# Nanobody swaps against methylglyoxal synthase

The nanobody covers a patch of methylglyoxal synthase made of the start of the chain, nearby loops and helix ends, and strands that carry arginines. The patch offers small nonpolar side chains, exposed backbone and positive charge.

Target sequence: MSITLALVAHDRMKPALAEWAARHAAQLAPHRVVATATTGGVLRERNPHLAIRTVKSGPLGGDQQIGGMIAEGEIQALIFFPDPLAPQAHDVDVKALLRIALVYDVPCAFSPATADLLVAGGLLKG

Starting nanobody: DVQLQESGGGLVQAGGSLRLSCAASGSLSSFDLAGWWRQAPGKEREFVARIDRSGSTYLADSVKGRFTISIDSAENTLALQMNRLKPEDTAVYYCFAFGRNLYWGQGTQVTVSS

Every structure and binding outcome described here is computed rather than measured. Numbering is sequential along each chain and follows no antibody scheme. Each variant is built from, and compared with, the reference, meaning the best design so far.

## Aspartate 32 to asparagine

Swapping aspartate 32 to asparagine in CDR1 makes predicted affinity fall sharply. Binder Asp32 lies against target Arg32 and forms salt bridges with target Arg32 and Arg53. Asparagine has a similar shape but no charge, and the variant finds no reliable binding pose, which suggests that the charge matters.

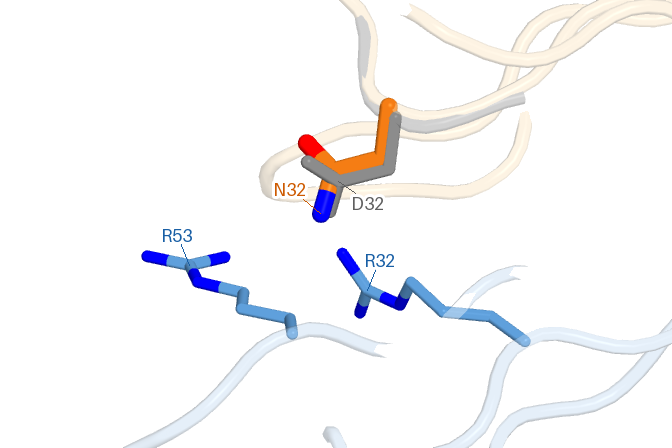
Aspartate 32 to asparagine on the reference pose, with the old side chain gray, the new one orange, and target Arg32 and Arg53 blue. Each close-up shows one of several predicted models, with close polar atoms joined by dashes; the discussion ignores those that don't recur across predictions.

## Phenylalanine 96 to glycine

With phenylalanine 96 to glycine in CDR3, predicted affinity falls steeply. The binder's ring rests against target Ser2, and without it the placement of the nanobody is uncertain. Glycine probably leaves a cavity and loosens the base of the loop.

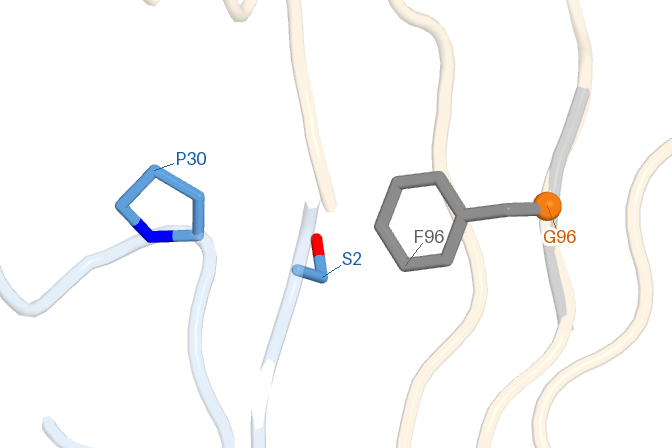
Phenylalanine 96 to glycine on the reference pose, beside target Ser2 and Pro30.

## Phenylalanine 96 to tyrosine

Changing phenylalanine 96 to tyrosine makes predicted affinity rise. In place of the packing against target Ser2, this model shows a hydrogen bond to the backbone of target Pro30. Elsewhere, binder Phe47 gains contact with target Ala29, while binder Leu33 loses target His31. The likely benefit is a hydroxyl that reaches exposed backbone while the ring still fills the space. This variant becomes the reference.

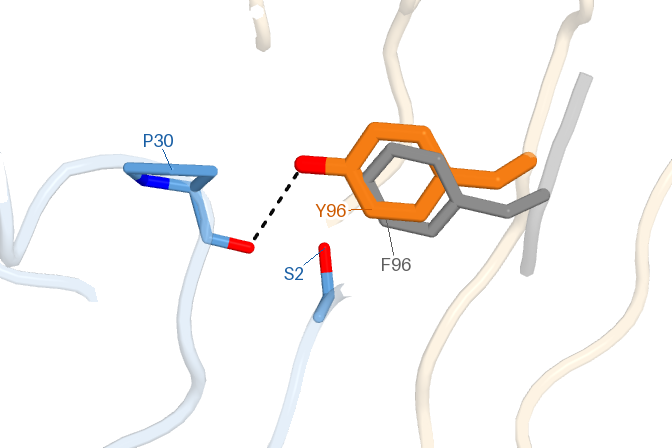
Phenylalanine 96 to tyrosine, with target Ser2 and Pro30.

## Glycine 99 to leucine

For glycine 99 to leucine in CDR3, predicted affinity falls a long way. Binder Gly99 hydrogen-bonds through its backbone to target Arg32, whereas the variant cannot be placed with confidence. A leucine may crowd the arginine or disfavor the backbone shape that this bond needs.

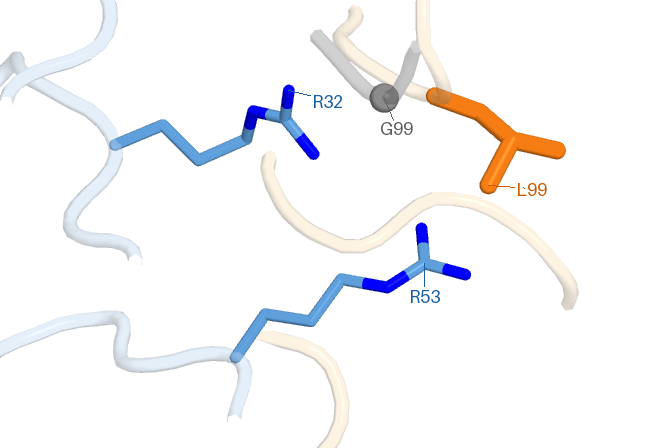
Glycine 99 to leucine on the reference pose, near target Arg32 and Arg53.

## Asparagine 101 to arginine

After the swap of asparagine 101 to arginine in CDR3, predicted affinity rises. Neither side chain touches the target consistently, and the only contact change is that binder Phe98 loses target Thr4. The contacts do not explain the gain. Arg101 joins Tyr96 in the reference.

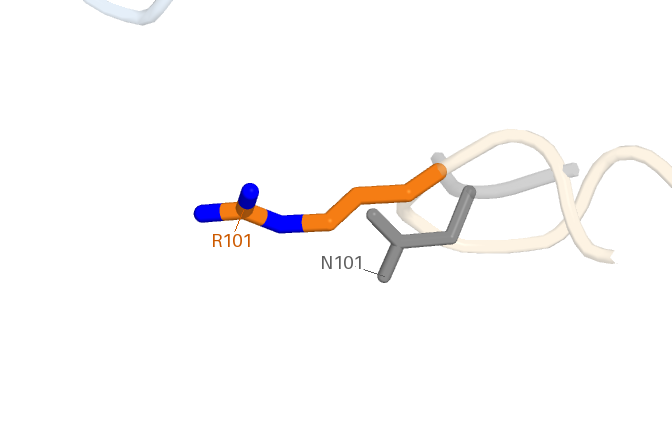
Asparagine 101 to arginine, with no target residue near enough to draw.

## Tyrosine 58 to phenylalanine

Swapping tyrosine 58 to phenylalanine in CDR2 leaves predicted affinity about level. Binder Tyr58 lies against target Ala26, Ala29 and His49, and phenylalanine keeps the alanine contacts but loses the histidine. The hydroxyl seems to add little. The reference keeps Tyr58.

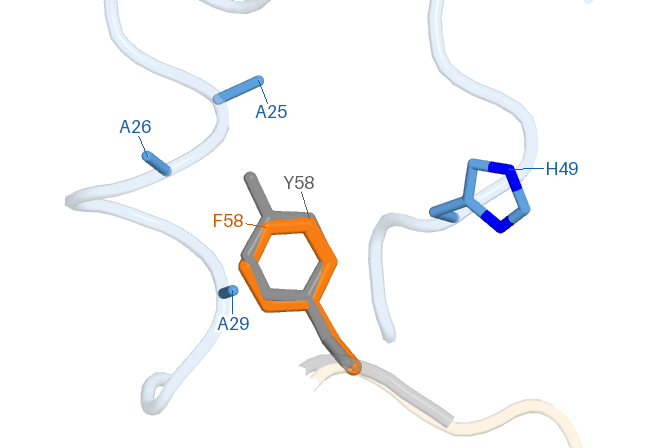
Tyrosine 58 to phenylalanine, with target Ala25, Ala26, Ala29 and His49.

## Leucine 33 to asparagine

The CDR1 swap of leucine 33 to asparagine brings a large fall in predicted affinity. Binder Leu33 nestles against target Arg32 and Ala51, and the variant yields no dependable pose. A polar amide is probably a poor match for the alanine methyl and the hydrocarbon part of the arginine.

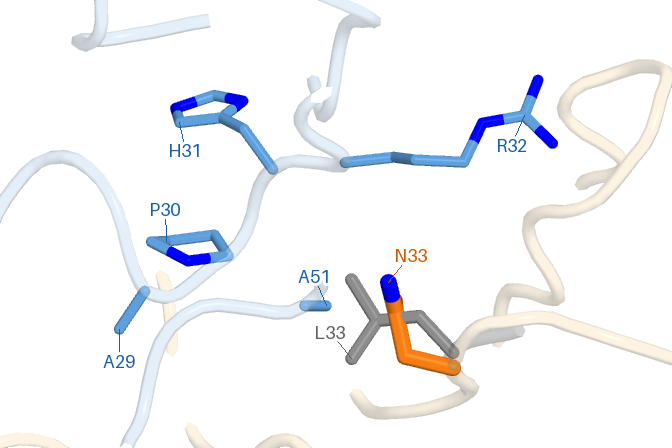
Leucine 33 to asparagine on the reference pose, near target His31, Arg32 and Ala51.

## Threonine 57 to asparagine

With threonine 57 to asparagine in CDR2, predicted affinity holds roughly steady. Binder Thr57 only grazes target His49, and asparagine makes no lasting contact, so the position looks peripheral. Binder Arg100 gains a backbone hydrogen bond to target Arg32 and a salt bridge with target Glu72, without evident net benefit. Thr57 stays.

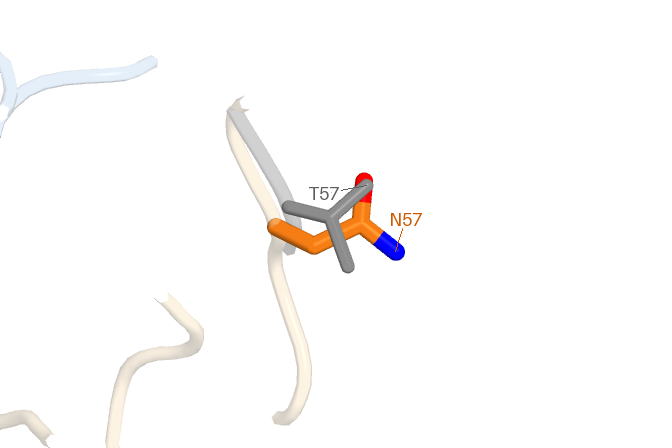
Threonine 57 to asparagine, with no target residue close enough to show.

## Aspartate 32 to arginine

Changing aspartate 32 to arginine makes predicted affinity fall far below the reference. A positive side chain replaces the binder's salt-bridge partner for target Arg32 and Arg53, and no convincing complex emerges. Repulsion plausibly adds to the loss of those bridges.

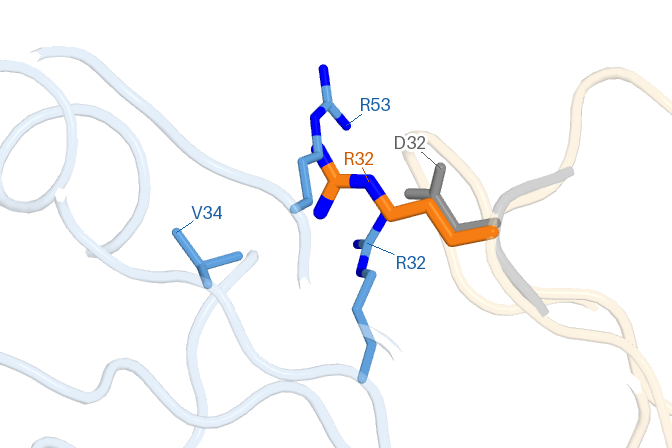
Aspartate 32 to arginine on the reference pose, with target Arg32, Val34 and Arg53.

## Arginine 50 to valine

For arginine 50 to valine in CDR2, the fall in predicted affinity is steep. Binder Arg50 donates hydrogen bonds to the backbone of target Ala29 and His49. Valine's short side chain has no donor, which may be why the variant has no well-defined position on the target.

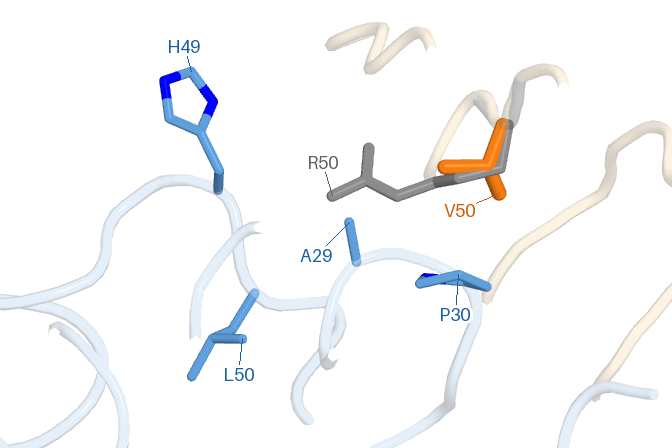
Arginine 50 to valine on the reference pose, near target Ala29, Pro30, His49 and Leu50.

## Tyrosine 58 to isoleucine

On swapping tyrosine 58 to isoleucine, predicted affinity falls sharply. The binder loses the ring that covers target Ala26, Ala29 and His49, and the pose becomes unreliable. Since phenylalanine is tolerated, this spot seems to need the reach and flat face of an aromatic ring, which branched isoleucine lacks.

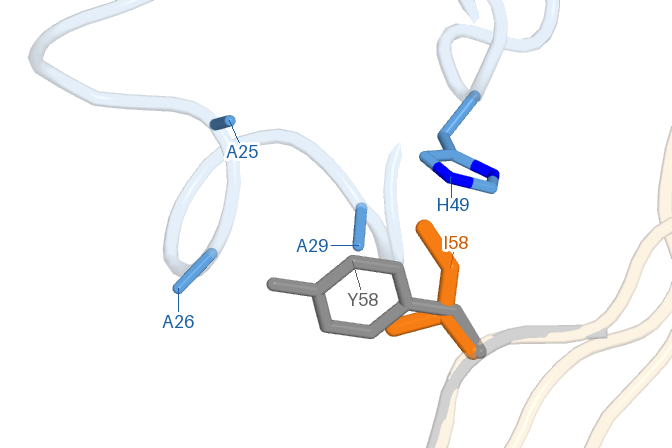
Tyrosine 58 to isoleucine on the reference pose, with target Ala25, Ala26, Ala29 and His49.

## Aspartate 32 to glutamine

With aspartate 32 to glutamine, predicted affinity falls heavily. Glutamine can form hydrogen bonds but cannot replace the salt bridges to target Arg32 and Arg53, and the variant has no trustworthy pose. As with asparagine, a neutral amide appears insufficient.

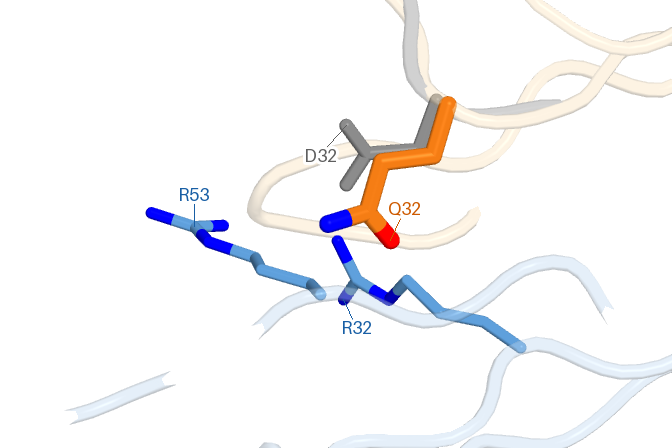
Aspartate 32 to glutamine on the reference pose, beside target Arg32 and Arg53.

## Tyrosine 96 to aspartate

Swapping tyrosine 96 to aspartate produces a large fall in predicted affinity. In the current reference, binder Tyr96 both touches target Ser2 and bonds to the backbone of target Pro30. Aspartate instead hydrogen-bonds to Ser2, and binder Tyr58 loses contact with target His49. The new bond apparently cannot make up for the ring's bulk and reach, and partly burying a charge may cost more.

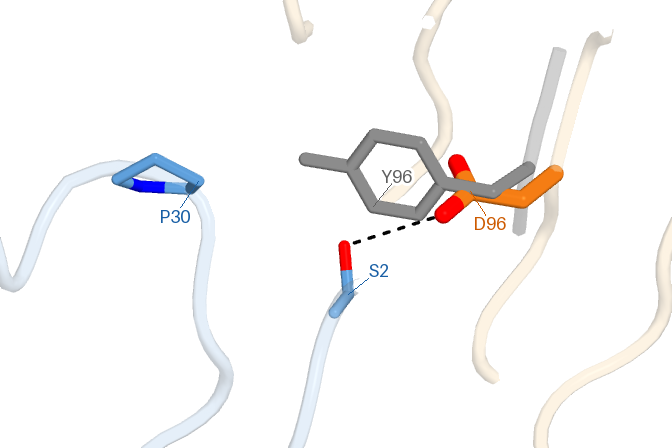
Tyrosine 96 to aspartate, with target Ser2 and Pro30.

## Aspartate 32 to glutamate

For aspartate 32 to glutamate, predicted affinity falls steeply. Glutamate keeps the charge that pairs with target Arg32 and Arg53, yet the variant cannot be reliably placed. Its extra methylene probably puts the carboxylate out of position, suggesting that length matters along with charge.

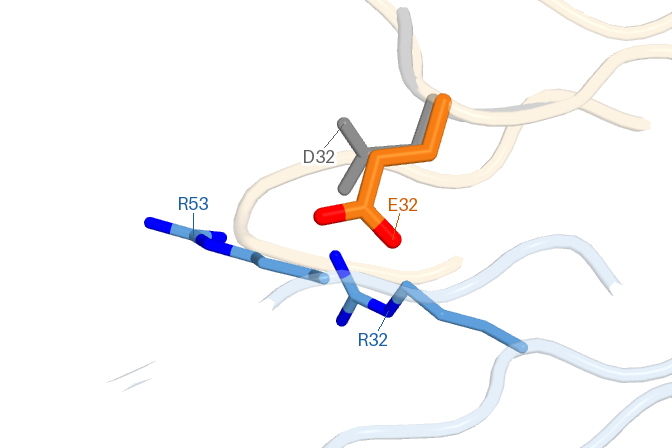
Aspartate 32 to glutamate on the reference pose, near target Arg32 and Arg53.

## Phenylalanine 98 to leucine

With phenylalanine 98 to leucine in CDR3, predicted affinity rises. Leucine keeps the ring's contacts with target Ser2, Ile3 and Arg32. Binder Arg100 now meets target Glu74, while binder Arg53 comes near target Arg53, a potentially repulsive pairing. The smaller side chain may let the loop settle better, though the contacts do not establish this. Leu98 is carried forward with Tyr96 and Arg101.

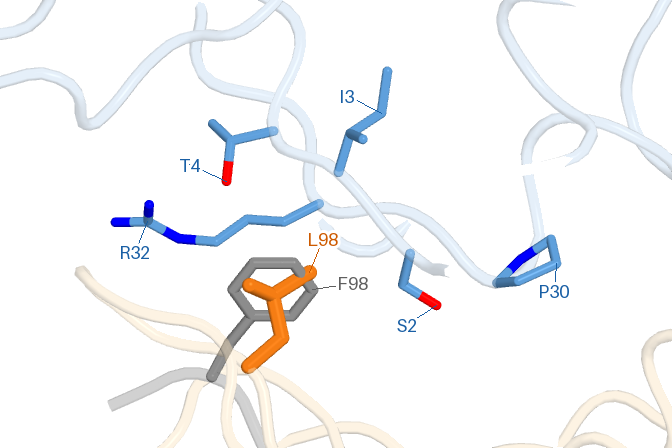
Phenylalanine 98 to leucine, with target Ser2, Ile3, Thr4, Pro30 and Arg32.

## Leucine 33 to tryptophan

Changing leucine 33 to tryptophan makes predicted affinity fall sharply. Leucine fits against target Arg32 and Ala51, whereas the variant has no clear pose, perhaps because the indole is too bulky. Taken with the asparagine result, this points to a nonpolar side chain of moderate size.

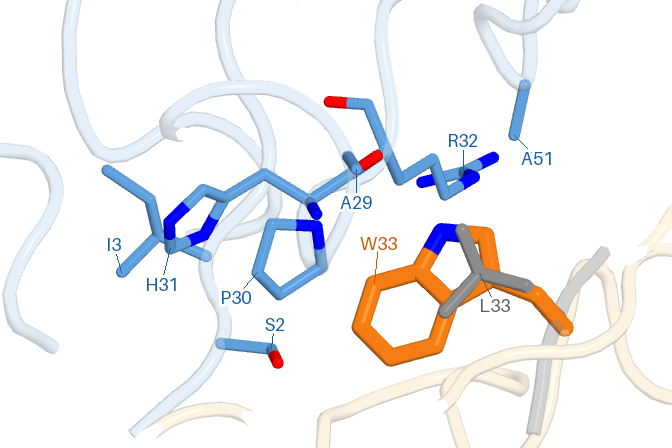
Leucine 33 to tryptophan on the reference pose, near target Pro30, His31, Arg32 and Ala51.

## Aspartate 32 to asparagine on the updated reference

When aspartate 32 to asparagine is made alongside Tyr96, Leu98 and Arg101, predicted affinity again falls a long way. The charge facing target Arg32 and Arg53 is gone, and the pose is uncertain. The CDR3 swaps do not appear to compensate.

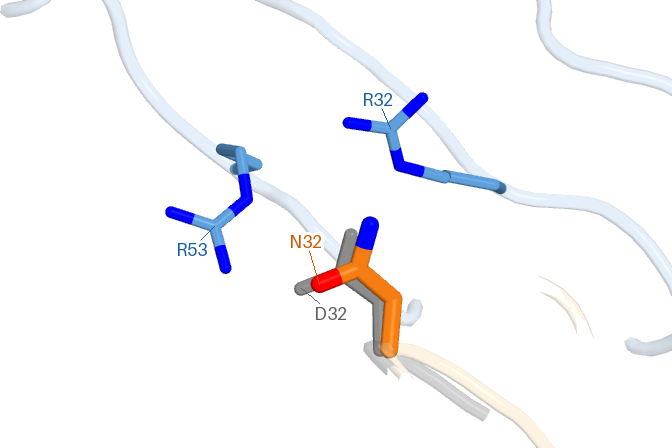
Aspartate 32 to asparagine on the updated reference pose, with target Arg32 and Arg53.

## Tyrosine 58 to phenylalanine on the updated reference

Repeating tyrosine 58 to phenylalanine, now with Leu98 present, leaves predicted affinity essentially unchanged. This time phenylalanine keeps the tyrosine's contacts with target Ala26, Ala29 and His49, supporting the idea that the ring does the work. The reference retains Tyr58.

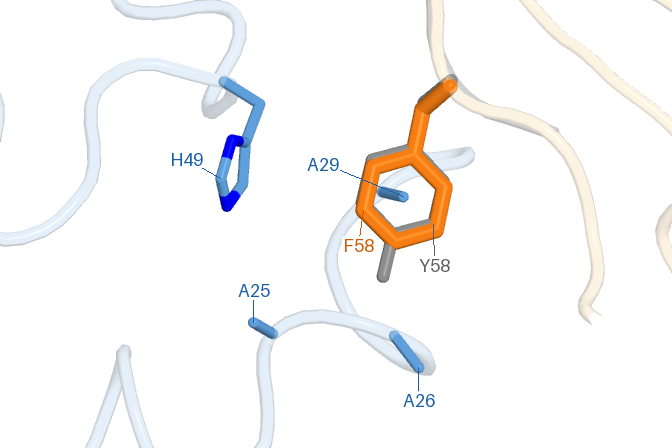
Tyrosine 58 to phenylalanine, beside target Ala25, Ala26, Ala29 and His49.

## Tyrosine 96 to serine

After swapping tyrosine 96 to serine, predicted affinity falls heavily. Tyrosine spans target Ser2 and the backbone of target Pro30, while the variant gives no dependable complex. Serine also has a hydroxyl, but is probably too short to deliver it there or to fill the ring's space.

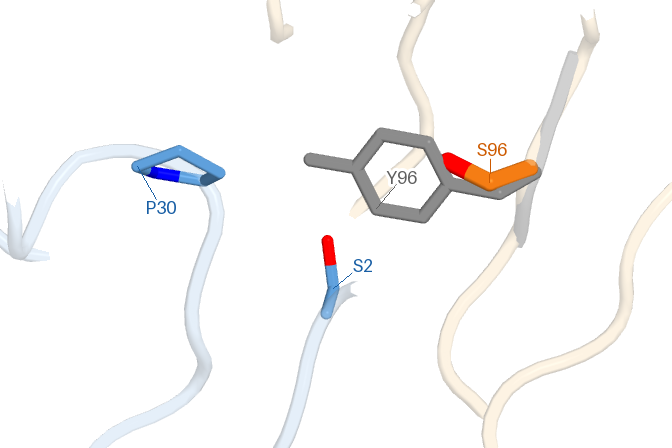
Tyrosine 96 to serine on the reference pose, with target Ser2 and Pro30.

## The final design

The best design combines phenylalanine 96 to tyrosine, phenylalanine 98 to leucine and asparagine 101 to arginine. Its predicted affinity is far above that of the start, and its interface is modelled with confidence.

Final nanobody: DVQLQESGGGLVQAGGSLRLSCAASGSLSSFDLAGWWRQAPGKEREFVARIDRSGSTYLADSVKGRFTISIDSAENTLALQMNRLKPEDTAVYYCYALGRRLYWGQGTQVTVSS

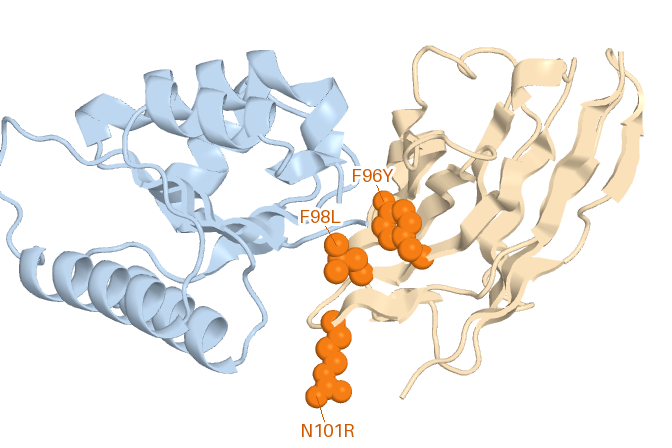
The final complex, with the target pale blue, the binder pale orange and the side chains that differ from the start as orange spheres.

## What this target wants from a binder

Around target Arg32, the predictions favor aspartate at binder position 32, a medium-sized nonpolar residue such as leucine at 33, and glycine over leucine at 99. Toward the target's exposed backbone, they favor far-reaching hydrogen-bond donors, namely binder Arg50 and Tyr96. Binder position 58 suits an aromatic ring, with or without a hydroxyl. Leucine is preferred to phenylalanine at 98, and arginine to asparagine at 101, the latter for no reason visible in the contacts.

In the final model, binder framework residues Trp37, Arg45 and Trp104 surround target Met1, and binder Phe47 rests on target Pro30. Binder Glu44 and Arg100 form salt bridges with target Lys125 and Glu74, respectively. No variant tests these positions.

On the binder, the predictions disfavor neutralizing, reversing or lengthening Asp32, putting a small polar or very bulky residue at 33, shortening the side chains at 50 or 96, and trading the ring at 58 for a branched chain.